Lecture Notes on a Designed Binder for a Suppressor of Fused Domain Protein

The target is a suppressor of fused domain protein from an unclassified Cellulomonas, a bacterium, and the sequence used here may be only one domain of it. The family takes its name from an animal protein that restrains Hedgehog signalling.

Target sequence: MAYAPGRAFGSVLQGCSAYRAGDHWHYVTYGLSNLFDDDEGDNDGFSGWGYELTWRVRDAGAEGEAPGWPFTVLQRVAKWASDAGVLLADGSFFTIGSSITGHPHSDGPETPLNGVLLVADPELGEIHTPNGRVQFLQLVGIGPETFARLEADAAAVTDQMRQEDALLVTVVGG

The binder is a minibinder, a small designed protein of 65 residues.

Starting binder sequence: ESELLKEKKKEARDLISKNREKIRSNPSAVMKELQKISNGLTFDELVELHKFIRKIIKKVKKEAR

Backbone model:
Amino acid sequence: MAYAPGRAFGSVLQGCSAYRAGDHWHYVTYGLSNLFDDDEGDNDGFSGWGYELTWRVRDAGAEGEAPGWPFTVLQRVAKWASDAGVLLADGSFFTIGSSITGHPHSDGPETPLNGVLLVADPELGEIHTPNGRVQFLQLVGIGPETFARLEADAAAVTDQMRQEDALLVTVVGG
Amino acid sequence: ESELLKEKKKEARDLISKNREKIRSNPSAVMKELQKISNGLTFDELVELHKFIRKIIKKVKKEAR
Repeated sequence: MAYAPGRAFGSVLQGCSAYRAGDHWHYVTYGLSNLFDDDEGDNDGFSGWGYELTWRVRDAGAEGEAPGWPFTVLQRVAKWASDAGVLLADGSFFTIGSSITGHPHSDGPETPLNGVLLVADPELGEIHTPNGRVQFLQLVGIGPETFARLEADAAAVTDQMRQEDALLVTVVGG
Repeated sequence: ESELLKEKKKEARDLISKNREKIRSNPSAVMKELQKISNGLTFDELVELHKFIRKIIKKVKKEAR
């Protein structure tokens, strides 16, 4: 699927909500953990590894409403993760194209951030459902320097980032 | 396929083979190690690695009959 700037492919924002959280927006998916639950039972090795994705975003260019680009990125990540049964957890990190906003192919702002670190959402944590445990994994936009530091010592770098900003808000725009 | 992805696939296969019993009974620690192996990739590479991992885990669970 090719993503065109200014358009969200098949996006109806179903299964993802944005909540105002002080000076940023907190995006939360729902229903994603059900997409990993294969009723055939032959993938039980992944039982209890269900997750939802969250993202705390401050976009200086946004004008009082939640920017749309995080919904698009979350839906893409969720779809690809679900299709392949990608095992994501607190401490996962990877690069995601040329930027986390999809610029210039999206309406998101230009940013040097091209990678993602996943952390347990500092407020949502995890929940237990009749279908098993569900973790809320928060995306944190990172640049190439932080990515390289994570490759060298992920635990220390992550701890330092939390000390600098307990909510790990991704800042873009401006 | 990159050389890094090839290395990660081999590492994941070896880990799973070494821990067949844990995969069947108490997979949490093995899954944590697999997640660590998967770090540092592009998202496309991560997807490919997990397709590979799931195939191997299915084989291990099928053998446990």

All the structures and binding outcomes in these notes were computed, not measured. Whether any of these designs really binds is unknown.

The site on the target has three kinds of surface. One is greasy, built from F46, W49, V77, W80, A84, V86 and L87. One is acidic, with D42 and D44 in a loop. The third is a strand running from G91 to T95, whose backbone can form hydrogen bonds with a partner.

The starting binder met these surfaces with two helices and the loop between them. From helix 2, M31 sat against the target's G45, F46, W49 and L87, while Q35 reached A89 and S92. In the loop, the side chain of N39 hydrogen-bonded to the target backbone at G91 and F93, and G40 and L41 paired backbone to backbone with F93 and T95. From helix 3, F43, L46, V47 and H50 covered greasy surface, R54 lay on F46 and G85, and K61 lay near D44.

Each round made one replacement in the parent sequence, meaning the best design found up to that point.

The first round made the replacement V to L at position 47. This residue is in helix 3 of the binder, and its valine packed against the target's W80 and A84. With V to L at position 47, the binder is expected to bind far less tightly, so the parent sequence stayed as it was. The modelled complex no longer settled into a dependable arrangement, so there were no new contacts to read. Leucine is slightly larger than valine, and a likely reason is that this spot has little room to spare.

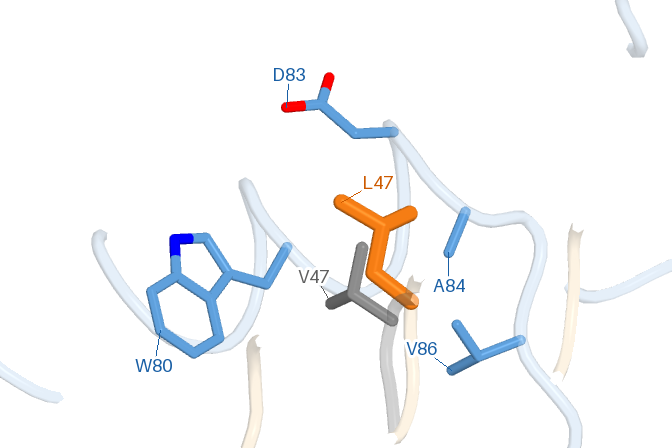
V to L at position 47 of the binder, with the old side chain in gray, the new one in orange, and the target's W80, D83, A84 and V86 in blue. The close-ups each come from a single predicted structure, whose polar contacts are dashed; the discussion ignores those that don't recur across predictions.

The next round turned to helix 2, with M to I at position 31. The methionine touched G45, F46, W49 and L87 on the target. Should M to I at position 31 be made, recognition of the target is predicted to deteriorate, and the parent sequence was kept. Isoleucine still met F46, W49 and L87 but lost G45, and elsewhere the binder's F43 lost its contact with the target's V77. Both side chains are greasy, so these small losses explain the result only in part.

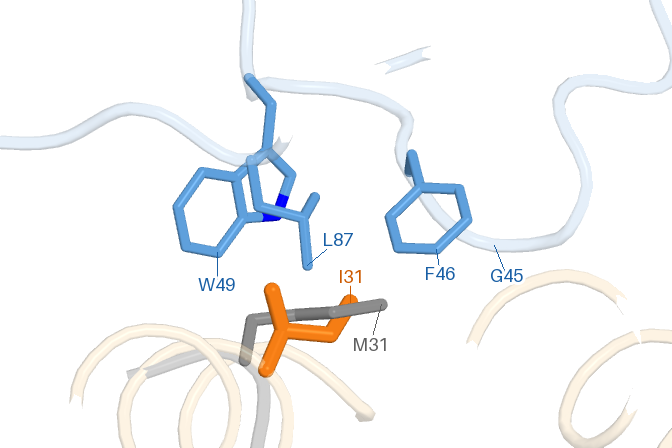
M to I at position 31 of the binder, with the target's G45, F46, W49 and L87.

The third round made the replacement S to P at position 28, near the start of helix 2. The serine did little at the interface beyond brushing the target's W49. I'd call S to P at position 28 a clear loser for binding the target, going by the prediction, and it was not carried forward. The proline held no lasting contact with the target. Further along the binder, K51 lost A84 and R54 lost G85. Proline is a stiff residue, and it may have disturbed how the helices sit, but the contacts alone do not settle the cause.

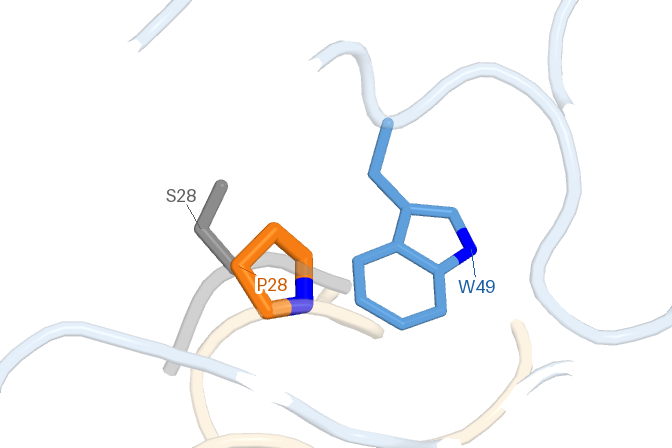
S to P at position 28 of the binder, with the target's W49.

Next came K to R at position 58, late in helix 3. The lysine hovered near the target's D42 and N43 without a firm contact. If the binder takes on K to R at position 58, its engagement with the target will likely be enhanced, and this version became the new parent sequence. The arginine packed on the target's D44 and formed a salt bridge with it. The binder's I57 also gained D44 and H50 gained F46, while K61 gave up its packing on D44. Both side chains are positive, so the gain probably reflects the arginine's firmer hold on the acidic loop, not a change of charge.

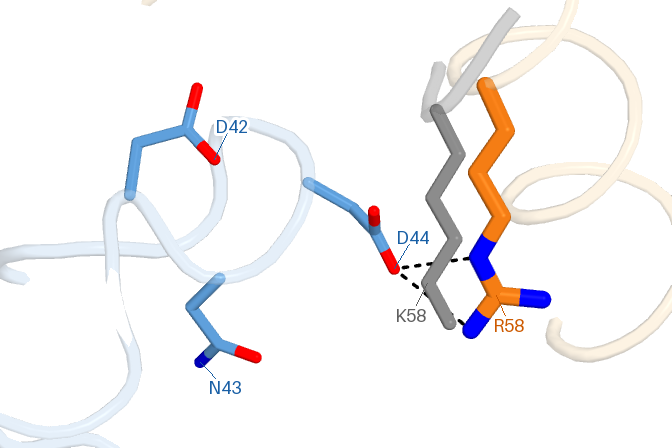
K to R at position 58 of the binder, with the target's D42, N43 and D44.

The fifth round returned to position 31, now with M to L. In the current parent, the methionine packed on the target's G45, F46 and W49. Following M to L at position 31, the target is predicted to be bound about as well as by the parent sequence, which therefore remained in place. Leucine kept W49 and picked up L87, but lost G45 and F46, and the binder's H50 lost F46. One greasy side chain seems able to stand in for another here, though isoleucine's poorer showing says that not every one will do equally well.

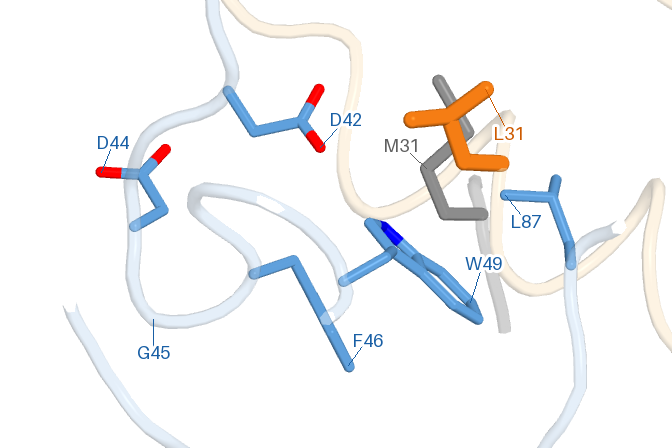
M to L at position 31 of the binder, with the target's D42, D44, G45, F46, W49 and L87.

The sixth round moved to the loop and tried N to I at position 39. The asparagine side chain hydrogen-bonded to the target backbone at G91 and F93, and it packed on S92 and F93. N to I at position 39 / the target: strongly unfavorable, by prediction. The parent sequence stood. No trustworthy placement of the new complex emerged. Isoleucine has no polar group in its side chain, so it cannot replace those hydrogen bonds, and this is the likely reason.

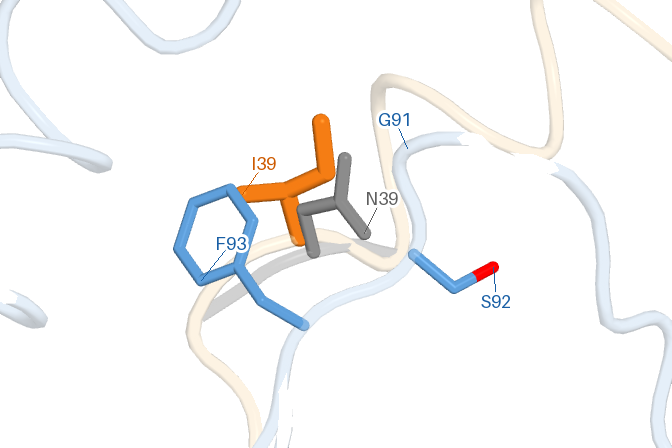
N to I at position 39 of the binder, laid onto the earlier design's pose, with the target's G91, S92 and F93.

Two residues along the same loop, the next replacement was L to F at position 41. The leucine met the target through its backbone, which hydrogen-bonded with the backbone of T95. With L to F at position 41, the binder is expected to bind far less tightly, and the parent sequence was retained. Again the prediction gave no dependable pose. Phenylalanine is bulkier than leucine and may not fit where this loop runs, but with no contacts to inspect that is only a guess.

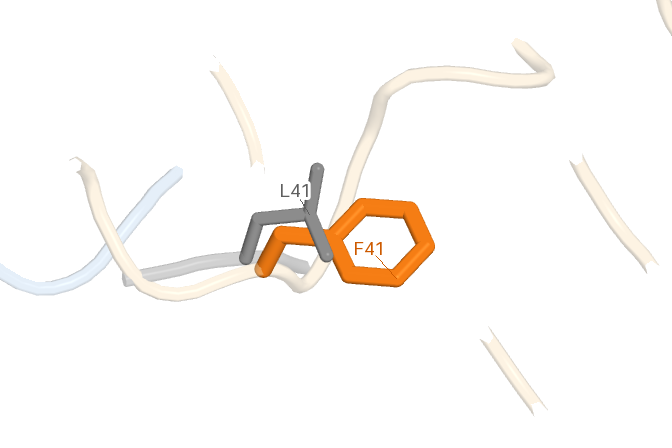
L to F at position 41 of the binder, where no target residue is close enough to be drawn.

The eighth round went to the far end of helix 3, with K to L at position 61. In the parent sequence, this lysine made a salt bridge with the target's D42. Should K to L at position 61 be made, recognition of the target is predicted to deteriorate badly, so the change was dropped. Leucine only grazed D44 and G45. In the binder, P27 and M31 both lost G45, and Q35 lost L87. A greasy side chain cannot answer an acidic one, which probably accounts for much of the harm.

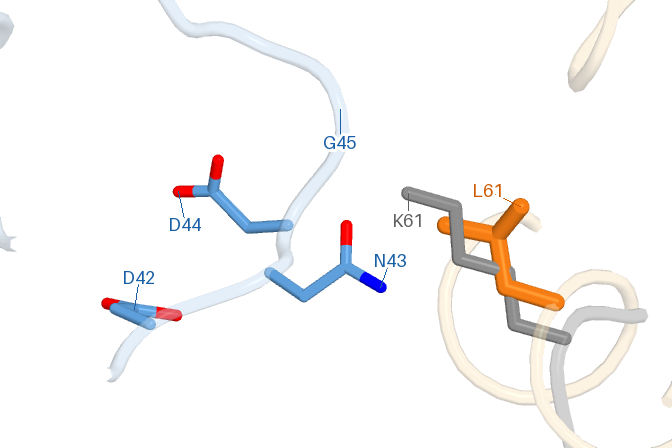
K to L at position 61 of the binder, with the target's D42, N43, D44 and G45.

The same position was then given a polar residue, K to N at position 61. The lysine being replaced was the one bridged to the target's D42. I'd call K to N at position 61 a heavy loser for binding the target, as predicted, and the parent sequence continued. The asparagine found no stable partner on the target, and the binder's H50 lost F46. Asparagine is polar but uncharged and shorter than lysine, so polarity by itself appears not to be enough.

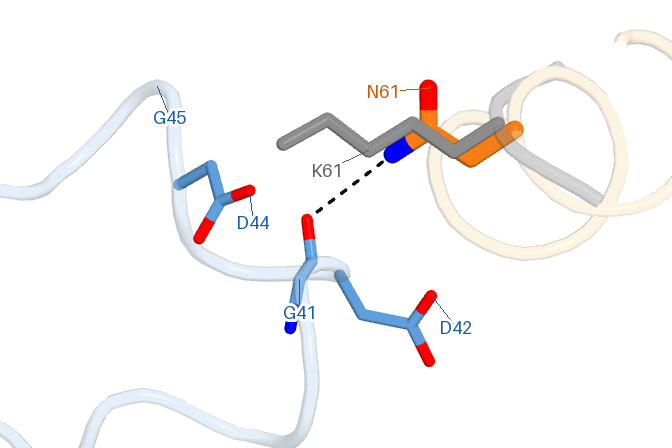
K to N at position 61 of the binder, with the target's G41, D42, D44 and G45.

The tenth round revisited position 58, with R to Y. The arginine there packed on the target's D44 and held it in a salt bridge. If the binder takes on R to Y at position 58, its engagement with the target will likely be impaired, and the arginine was kept. Tyrosine made no steady contact with the target. The binder's R54 also lost a salt bridge with D44, and I57 lost its packing there. The missing positive charge is the likely reason.

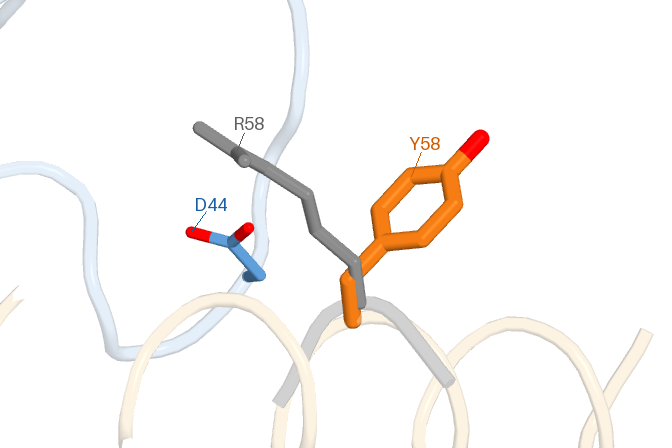
R to Y at position 58 of the binder, with the target's D44.

Position 41 came up again, this time with L to A. As before, the leucine met the target through its backbone pairing with T95. Following L to A at position 41, the target is predicted to be bound far worse than by the parent sequence, which was left unchanged. The pairing with T95 survived. The losses lay elsewhere in the binder, where M31 lost G45, Q35 lost L87 and H50 lost F46. The leucine side chain may matter for holding the binder's own shape, since both a larger and a smaller replacement did badly.

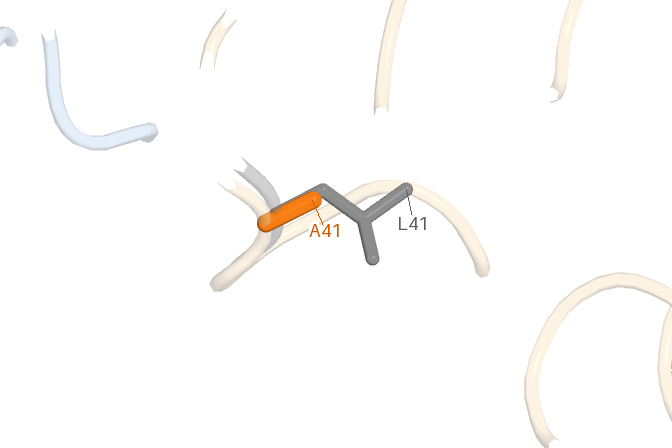
L to A at position 41 of the binder, where no target residue is close enough to be drawn.

The twelfth round made the replacement K to Q at position 61, again removing the lysine that bridged to the target's D42. K to Q at position 61 / the target: unfavorable, by prediction, though less severely so than leucine or asparagine. The parent sequence stayed. Glutamine merely skimmed D44. The binder's P27 gained F46 and S28 gained W49, including a hydrogen bond, while M31 lost G45, Q35 lost L87 and H50 lost F46. Glutamine is longer than asparagine but still neutral, which fits the idea that the charge is what counts.

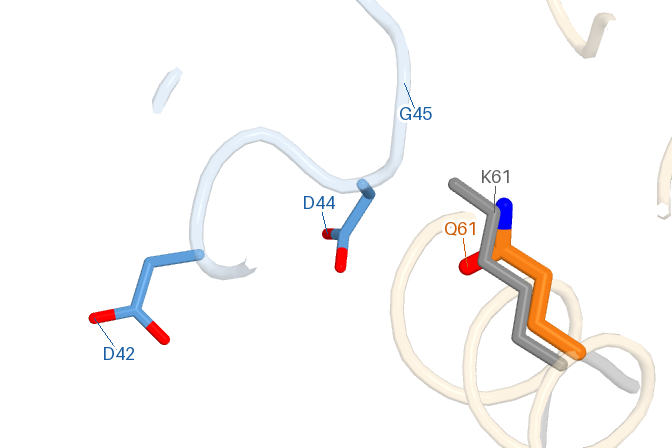
K to Q at position 61 of the binder, with the target's D42, D44 and G45.

The next round tried N to T at position 39, where the asparagine side chain bonded to the target backbone at G91 and F93 and packed on S92 and F93. With N to T at position 39, the binder is expected to bind far less tightly, and the asparagine remained. The computed complex was too uncertain to yield contacts. Threonine is polar but smaller than asparagine, so it probably cannot make the same set of bonds.

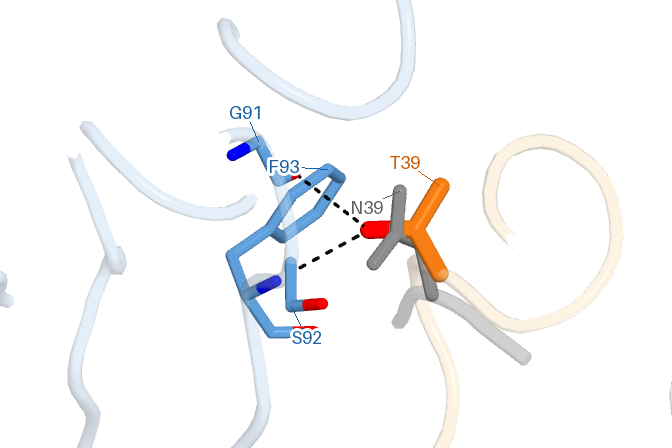
N to T at position 39 of the binder, with the target's G91, S92 and F93.

The fourteenth round made the replacement H to W at position 50, in the middle of helix 3. The histidine packed on the target's F46, V86 and L87, and its side chain hydrogen-bonded to the backbone of L87. Should H to W at position 50 be made, recognition of the target is predicted to improve, and the tryptophan was carried forward into a new parent sequence. It packed on the same three residues but gave up the hydrogen bond. The larger aromatic surface against greasy neighbors probably more than repaid that loss.

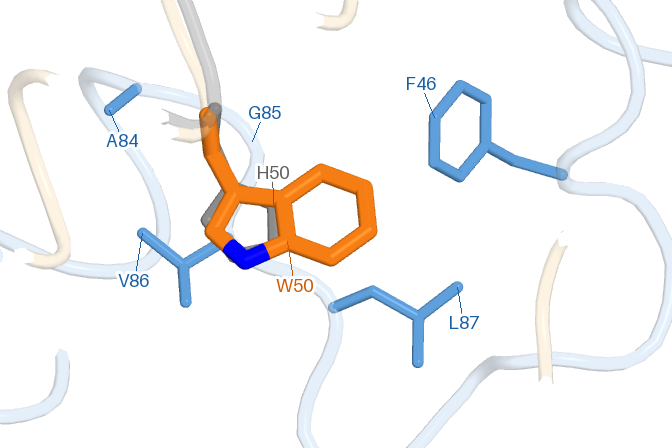
H to W at position 50 of the binder, with the target's F46, A84, G85, V86 and L87.

Position 39 was then tested with N to V. The asparagine held its usual place, bonded to the target backbone at G91 and F93 and packed on S92 and F93. I'd call N to V at position 39 a serious loser for binding the target, on the predicted evidence, and the parent sequence was unchanged. As with isoleucine and threonine, no reliable pose came out. Valine's side chain is wholly greasy and cannot supply the missing hydrogen bonds, which is the likely reason.

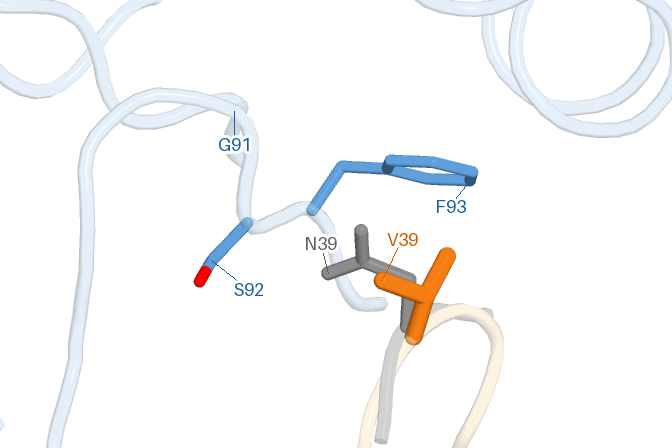
N to V at position 39 of the binder, with the target's G91, S92 and F93.

The sixteenth round made the replacement L to F at position 46, in helix 3, where the leucine packed on the target's V86 and F94. If the binder takes on L to F at position 46, its engagement with the target will likely be severely impaired, so the leucine was kept. Phenylalanine held both contacts and even added L88. Elsewhere in the binder, though, Q35 lost L87 and S92, and F43 lost V77. The bulkier ring may have pushed its neighbors out of place.

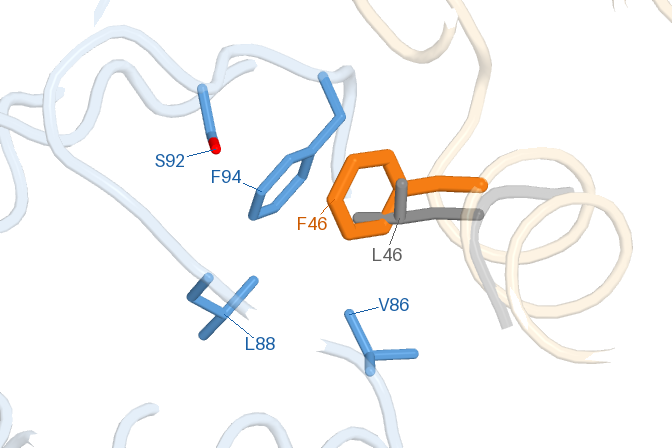
L to F at position 46 of the binder, with the target's V86, L88, S92 and F94.

Next was R to A at position 54, also in helix 3. The arginine packed on the target's F46 and G85, and its side chain hydrogen-bonded to the backbone of G85. Following R to A at position 54, the target is predicted to be bound far worse than by the parent sequence, which was retained. Alanine kept no steady contact with the target. It is small and uncharged, and it likely leaves empty what the arginine had filled.

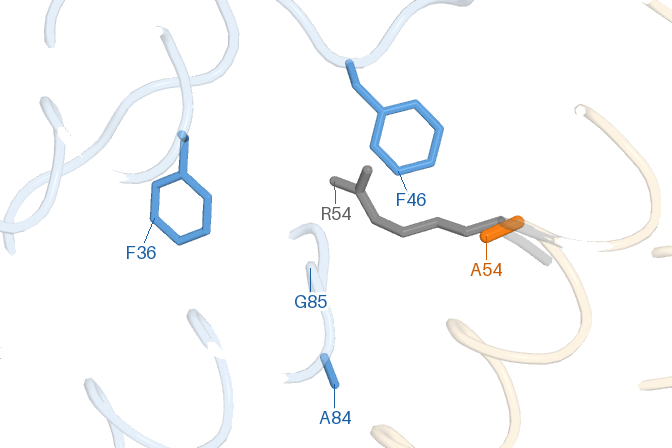
R to A at position 54 of the binder, with the target's F36, F46, A84 and G85.

The same arginine, with the same contacts to the target's F46 and G85, was then replaced by a residue of opposite charge, R to E at position 54. R to E at position 54 / the target: highly unfavorable, by prediction, and the parent sequence held. Glutamate still packed on F46, but it lost G85 and placed a negative charge close to the target's D44. Repulsion between like charges probably added to the loss.

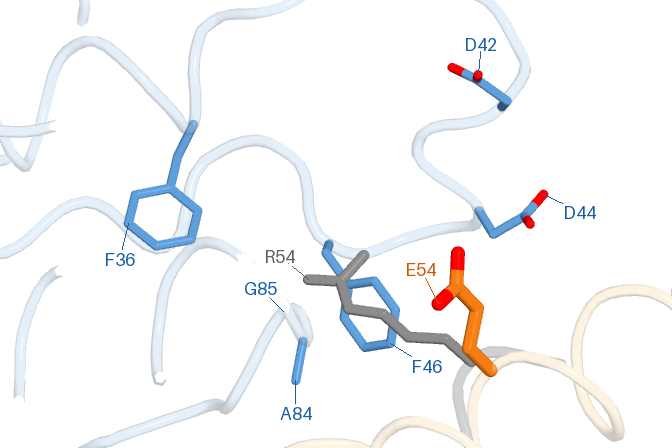
R to E at position 54 of the binder, with the target's F36, D42, D44, F46, A84 and G85.

The nineteenth round made the replacement G to A at position 40, in the loop, where the glycine paired backbone to backbone with the target's F93. With G to A at position 40, the binder is expected to bind just about as tightly, so the parent sequence was left alone. The pairing with F93 remained, and the alanine added packing on F93, F147 and E151. Those extra contacts brought no clear predicted benefit, and nothing in them explains why.

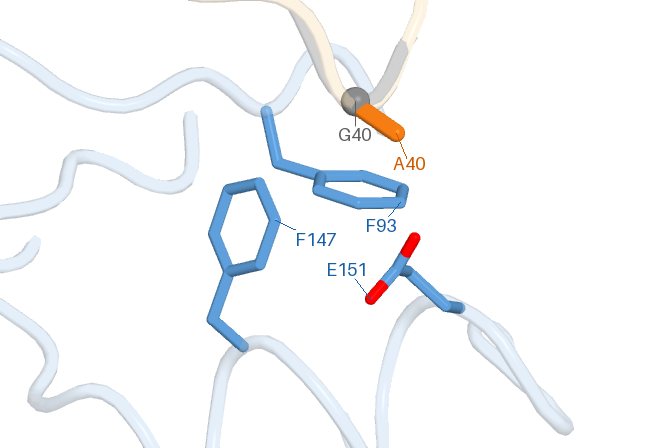
G to A at position 40 of the binder, with the target's F93, F147 and E151.

That was the last round. The best design is the parent sequence that came out of the fourteenth, which carries K to R at position 58 and H to W at position 50. It is predicted to bind far better than the starting binder.

Final binder sequence: ESELLKEKKKEARDLISKNREKIRSNPSAVMKELQKISNGLTFDELVELWKFIRKIIRKVKKEAR

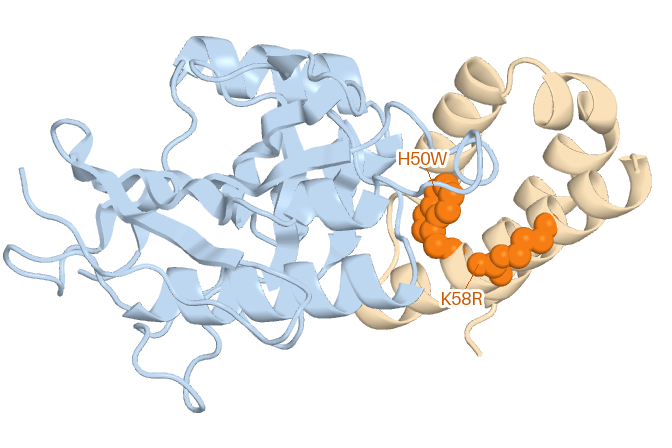
The whole final complex, with the target in pale blue, the binder in pale orange, and the side chains that differ from the start shown as orange spheres.

What, then, does this target want from a binder? The predictions favor positive charge facing the acidic loop. Arginine at position 58 bridges to the target's D44 and lysine at position 61 to D42, and every uncharged replacement tried at either place was predicted to do worse. Arginine at position 54 also looks essential, since both a small residue and an acidic one there were strongly disfavored.

Against the greasy surface, the predictions favor side chains of the right size. A broad aromatic tryptophan suits position 50, beside the target's F46, V86 and L87. Positions 46 and 47 did best with their original leucine and valine, and the one larger residue tried at each was costly. Position 31 accepts methionine or leucine, with isoleucine somewhat worse.

Along the strand, the predictions favor keeping asparagine at position 39, where its side chain bonds to the target backbone at G91 and F93. Isoleucine, threonine and valine all fared far worse there in the modelling. Position 41 favors leucine over either the bulkier or the smaller residue tried, for reasons the contacts do not show, while position 40 tolerates alanine as well as glycine. Proline at position 28 is best avoided, though its cost is also not fully explained. Other contact positions, such as Q35, F43 and K51 of the binder, were never varied, so their importance remains untested.